A phenylalanine on a strand of the Plasmodium protein yippee-like marks this site, with two helices of a 64-residue minibinder meeting over its ring. All structures and binding effects here are computed rather than measured, and may be mistaken.

The target sequence is: MGRSFKVFLNNYVYSCSECGNHLSDPSELVSTSFRGRTGPAWLFSKVINVCEGQYEDRMMTTGQHTIVDIYCNNCRNNVGWKYEDSSEESQKYKKGKYILEKALLSFLVIDQRGKEHEFELKSSDCDF

The starting binder is: DLEFDEDFKKLMNIFMRMIRNDEFSWEEFEEEIKKIVGDKEKAKRYTAVFYEFAKALGLKPPLQ

That ring is the target's F107, and the binder surrounds it with M12 from helix 1 and F53, A56 and L57 from helix 3. A second target ring, F119, meets the binder's F4, M12 and M16. The binder's N-terminal loop makes a main-chain hydrogen bond with target Q112, and its R20 bonds to the backbone of target E120. This design is our first running best, and every substitution is in the binder.

The mutant carrying L2K and M16F has far lower predicted affinity than the running best. L2 supplies the main-chain bond to target Q112, and M16 lies against target F119. With a charge at one position and a rigid ring at the other, the binder cannot be placed reliably, and we cannot say which is responsible.

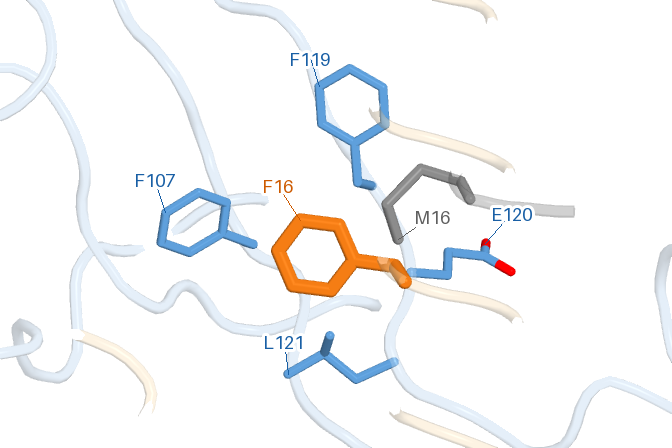
M16F beside target F107, F119, E120 and L121, with the old side chain gray, the new one orange and target residues blue. Throughout, dashed lines are the polar contacts of just the one model drawn; the text counts only contacts that most of the models share.

Engineered into the running best, F4L with N13D is predicted to loosen binding greatly. F4 sits among target V109, D111, H117 and F119, whereas N13 only grazes F119. No dependable complex emerges. I suspect that leucine cannot cover the surface the ring did, but the new aspartate may contribute.

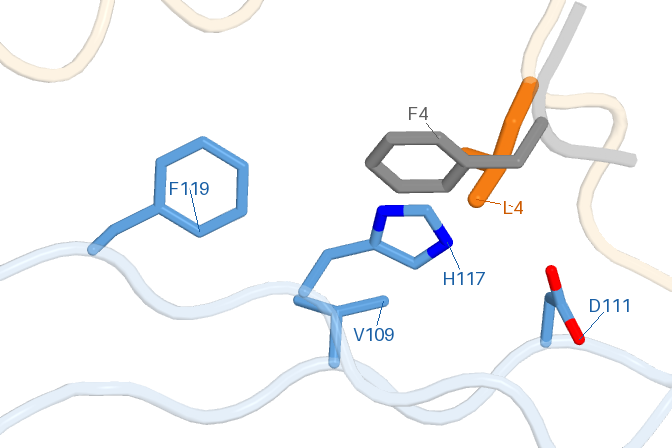
F4L among target V109, D111, H117 and F119.

L2I strengthens predicted binding. The main-chain bond to target Q112 survives, and the isoleucine now also rests against target N11 and V109. Moving the branch closer to the backbone probably puts hydrocarbon where the target can reach it, and may favor an extended loop. L2I is carried forward into the running best.

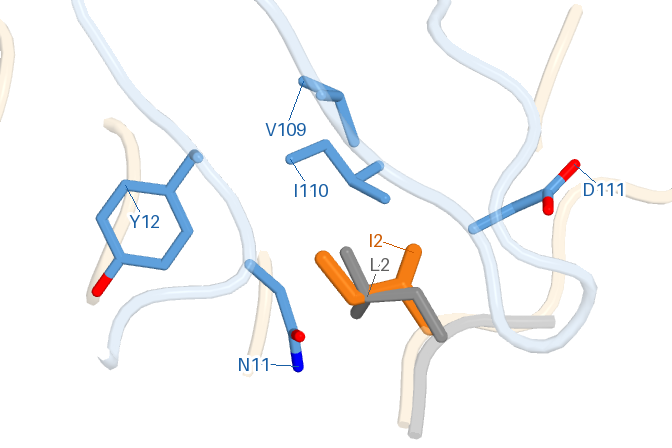
L2I with target N11, Y12, V109, I110 and D111.

If E3N and M12F are made, binding is likely to be much poorer. E3 merely brushes target Q112, but M12 lies against both target F107 and F119. The mutant has no trustworthy bound arrangement. A flexible methionine may fit those rings better than a third ring can, though the pair does not isolate that effect.

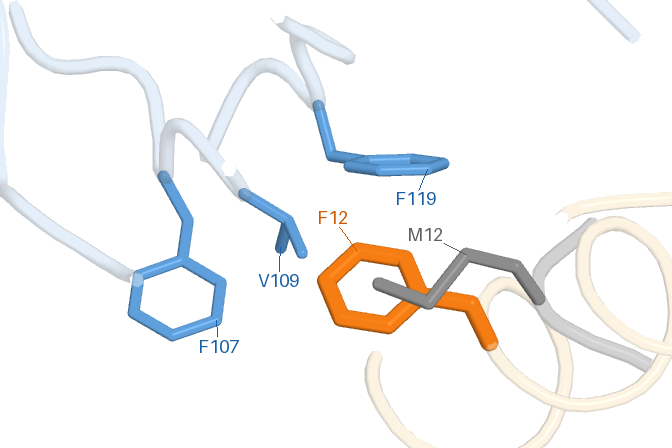
M12F beside target F107, V109 and F119.

The expected effect of E52D on affinity is detrimental. This helix 3 residue skims target Y12 both as glutamate and as aspartate, so the contacts do not explain the loss. Aspartate's lower helix propensity is one possibility.

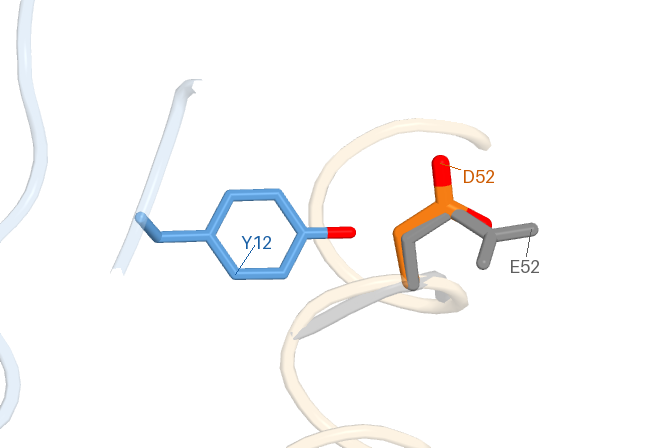
E52D next to target Y12.

For L57R, computed affinity is far lower than for the running best. The leucine nestles against target F107 and L121, and with arginine there is no reliable placement to inspect. Presumably this greasy patch offers too little in return for burying a long, charged side chain.

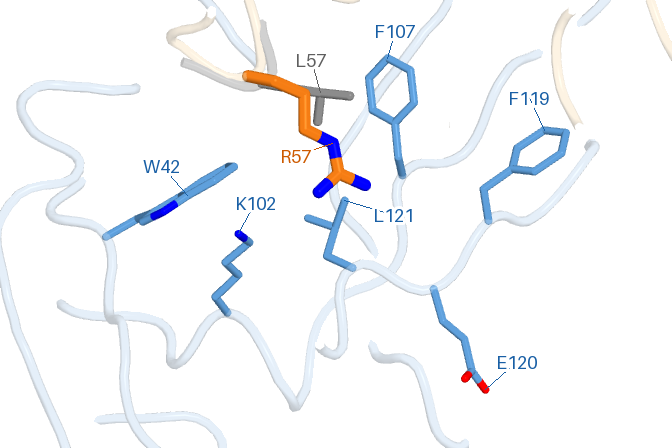
L57R laid onto the earlier design's pose, near target W42, F107, F119 and L121.

Built into the running best, M16A with L57Y loosens modelled binding severely. Alanine removes most of the side chain that covers target F119, while tyrosine brings a larger, polar-tipped ring to target F107 and L121. The binder finds no convincing position, and either a gap or crowding could be the cause.

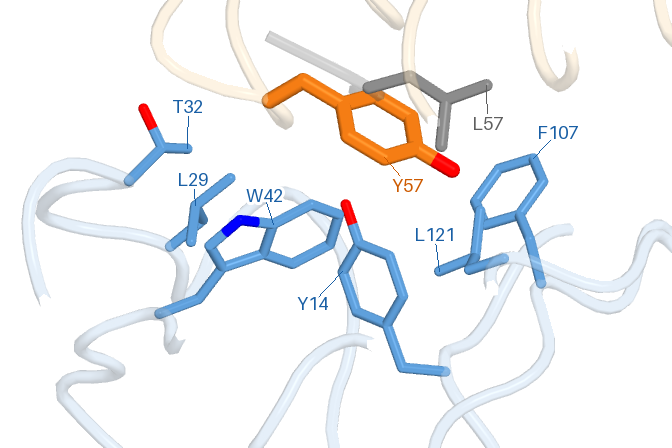
L57Y among target Y14, L29, W42, F107 and L121.

M12W is predicted to weaken binding drastically. Methionine contacts target F107 and F119, whereas the tryptophan mutant yields no credible complex. Here position 12 changes alone, and I infer that being hydrophobic is insufficient: the indole is probably too large and stiff for the space.

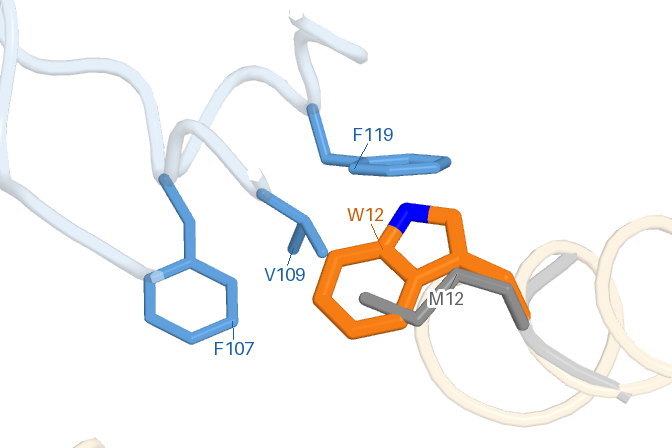
M12W superposed on the earlier design's pose, with target F107, V109 and F119.

With E3L and A56I, binding is likely to be far poorer. E3 has only a glancing contact with target Q112. A56, however, tucks against target Y12, P26 and F107, and its backbone hydrogen-bonds to target Y14. The mutant's placement is uncertain. My guess is that isoleucine prevents this close approach of helix 3, although E3L cannot be cleared.

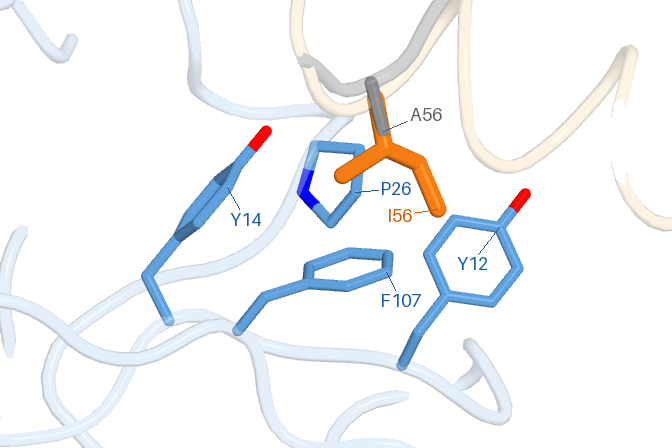
A56I laid onto the earlier design's pose, among target Y12, Y14, P26 and F107.

The predicted effect of M16W with E52W is strongly detrimental. Indoles replace both the methionine on target F119 and the glutamate at the edge of target Y12, and no well-defined complex results. Aromatic neighbors might seem to invite stacking, but one or both tryptophans may lack the room.

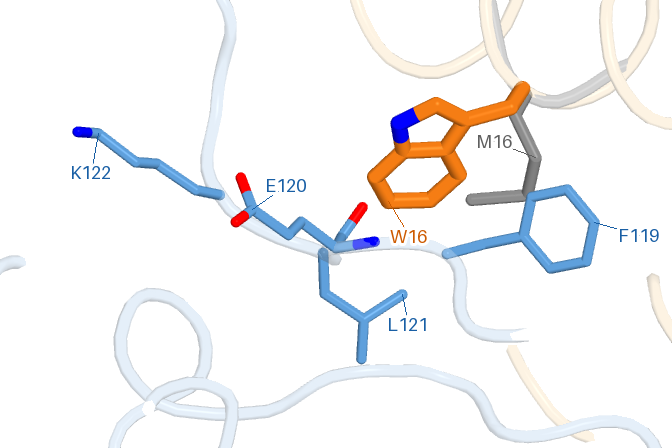
M16W superposed on the earlier design's pose, beside target F119, E120, L121 and K122.

The I2F mutant has much lower predicted affinity than the running best. Phenylalanine still touches target V109 and keeps a backbone hydrogen bond to target Q112, but the packing against target N11 disappears, and binder D1 loses its contact with Q112. The ring seems to disturb the seating of the loop's tip.

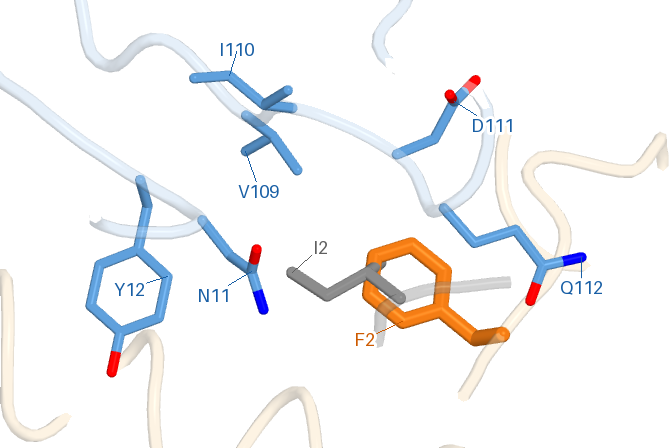
I2F with target N11, V109, D111 and Q112.

Introduced together, I19V and N21R are predicted to tighten binding. Position 19 has no persistent target contact before or after. N21 hydrogen-bonds to target S124, and arginine trades that bond for light contact with target S124 and D127. Attraction to the aspartate could help, as could altered packing within the binder, but the contacts establish neither. Both substitutions join L2I in the running best.

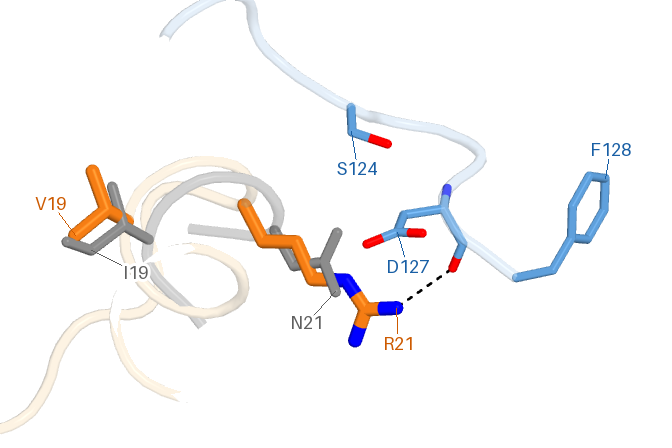
N21R and I19V, with target S124, D127 and F128.

R20K with Y46L greatly weakens computed binding. R20 hydrogen-bonds to the backbone of target E120, while Y46, in helix 3, makes no lasting target contact. The mutant cannot be positioned with confidence. It could be missing the arginine's bond, or some support that the tyrosine gives the binder's own fold.

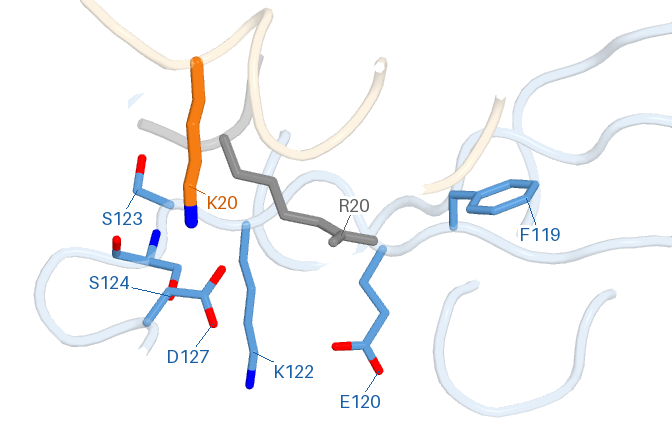
R20K laid onto the earlier design's pose, near target E120, K122, S124 and D127.

If L63P is made, binding is likely to be poorer. Neither leucine nor proline engages the target consistently from this C-terminal loop, so the interface offers no explanation. Proline may restrict the tail's backbone unfavorably.

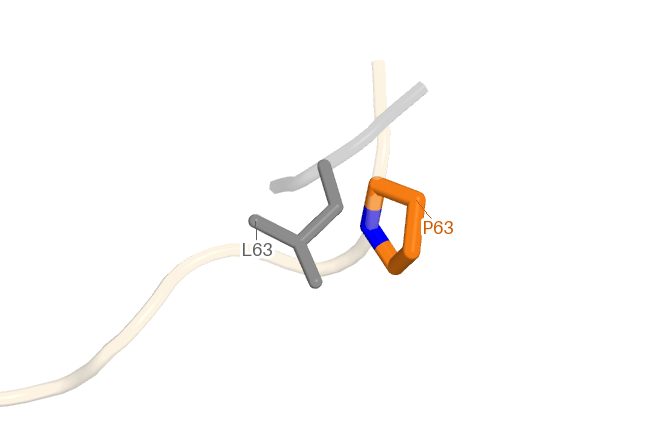
L63P, with no target residue near enough to draw.

Essentially no effect on affinity is expected from F8M with K44E. These positions, in helices 1 and 3, have no sustained target contact in either design, which may be why losing a ring and reversing a charge are tolerated together. The running best stays as it is.

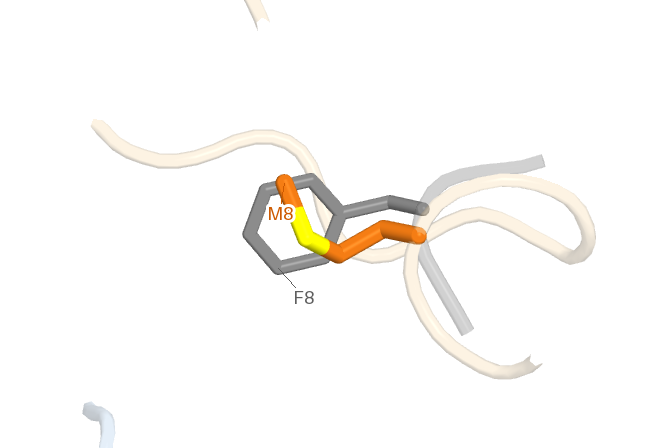
F8M, with no target residue within drawing range.

The mutant with N13R and R20K has lower predicted affinity than the running best. Position 13 loses its faint contact with target F119. Lysine at 20 gives up the bond to the backbone of target E120 and only brushes target E120, K122 and S123. Either change might account for the decline.

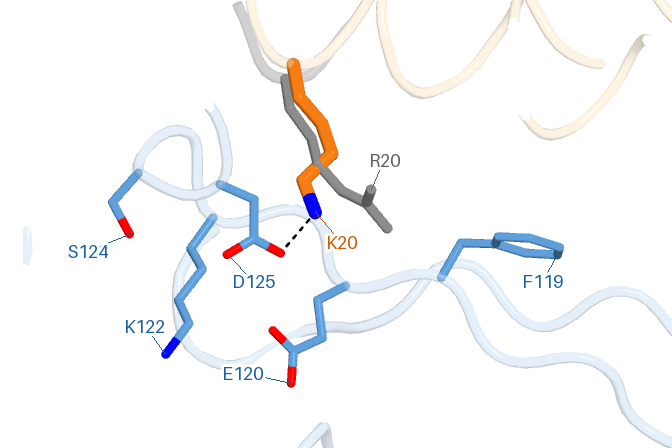
R20K beside target F119, E120, K122, S124 and D125.

Placed in the running best, I2A with E3A loosens predicted binding sharply. I2 lies against target N11 and V109 and bonds to target Q112, on which E3 also rests in this design. Neither alanine keeps a stable contact. The binder shifts, its D1 leaving target Q112 and its F4 leaving target F119, which suggests that side chains in this loop help hold its backbone and their neighbors in place.

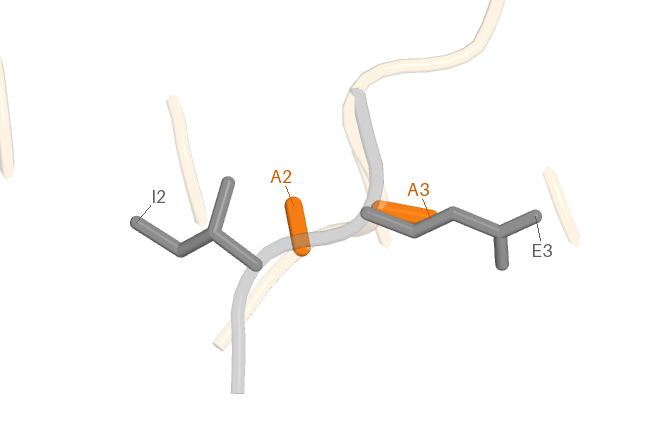
I2A and E3A, with the old binder laid onto the new pose and no target residue close enough to draw.

R20K alone leaves predicted binding about unchanged. The bond to the backbone of target E120 goes, and a main-chain bond with target S124 appears, perhaps compensating. The earlier losses involving R20K therefore more likely reflect Y46L and N13R, alone or in combination with the lysine. The running best keeps arginine.

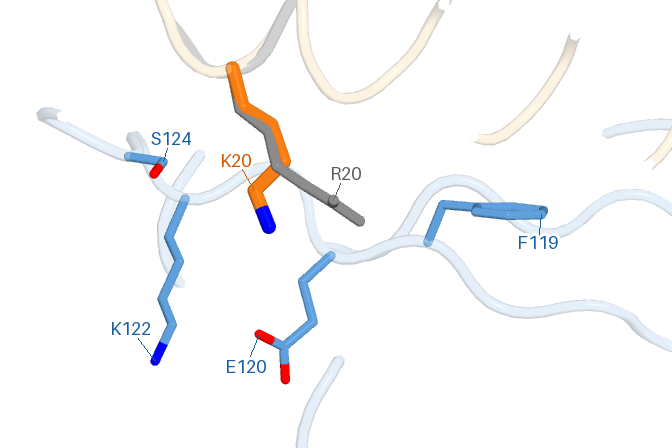
R20K with target F119, E120, K122 and S124.

If M16I and L57I are made, binding is likely to be far poorer. M16 covers target F119, and L57 meets target F107 and L121; with two isoleucines, no reliable complex is found. Both changes preserve hydrophobicity, so shape is the likelier problem. Branching beside the backbone alters reach and suits helices less well, though we cannot apportion the loss.

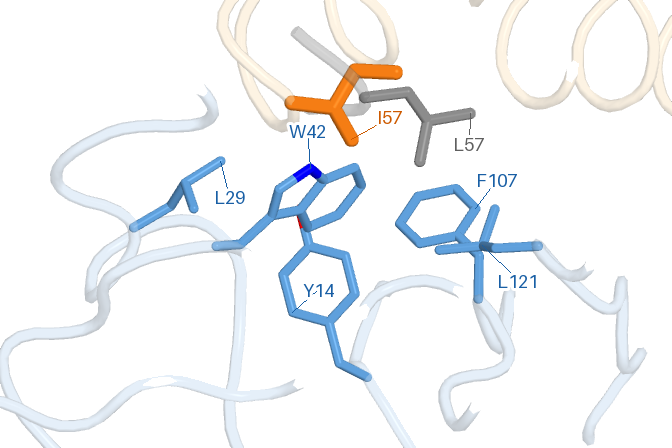
L57I among target Y14, L29, W42, F107 and L121.

The best design overall carries L2I, I19V and N21R. It is predicted to bind far better than the starting binder, and its interface is modelled with confidence.

Its sequence is: DIEFDEDFKKLMNIFMRMVRRDEFSWEEFEEEIKKIVGDKEKAKRYTAVFYEFAKALGLKPPLQ

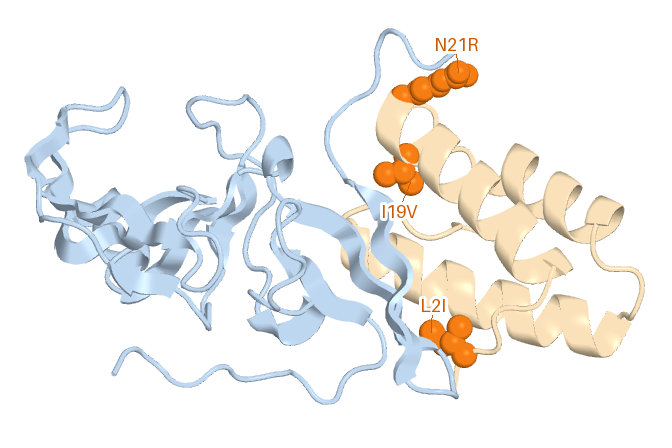
The whole final complex, with the target pale blue, the binder pale orange and side chains that differ from the start as orange spheres.

What the predictions favor against this target is a closely fitted hydrophobic face over its F107, V109 and F119. On the binder, that means flexible methionines at 12 and 16, leucine at 57 against target F107 and L121, and a small alanine at 56, where helix 3 comes close enough to bond to target Y14. Phenylalanines at binder positions 4 and 53 complete the face. Single substitutions support the choices at 12 and 57, the evidence at 4, 16 and 56 comes only from pairs, and the case for 53 rests on contacts alone.

At the edges, the predictions favor isoleucine at binder position 2, packed against target N11 and V109 with its backbone paired to target Q112. Binder position 20 takes arginine or lysine, and valine at 19 with arginine at 21 is favored as a pair. They argue against a ring at 2, tryptophan at 12, arginine at 57 and trimming both 2 and 3 to alanine, and more tentatively against extra bulk or branching elsewhere on the helical face. They also disfavor aspartate at 52 and proline at 63, so even a position with little or no target contact needs care.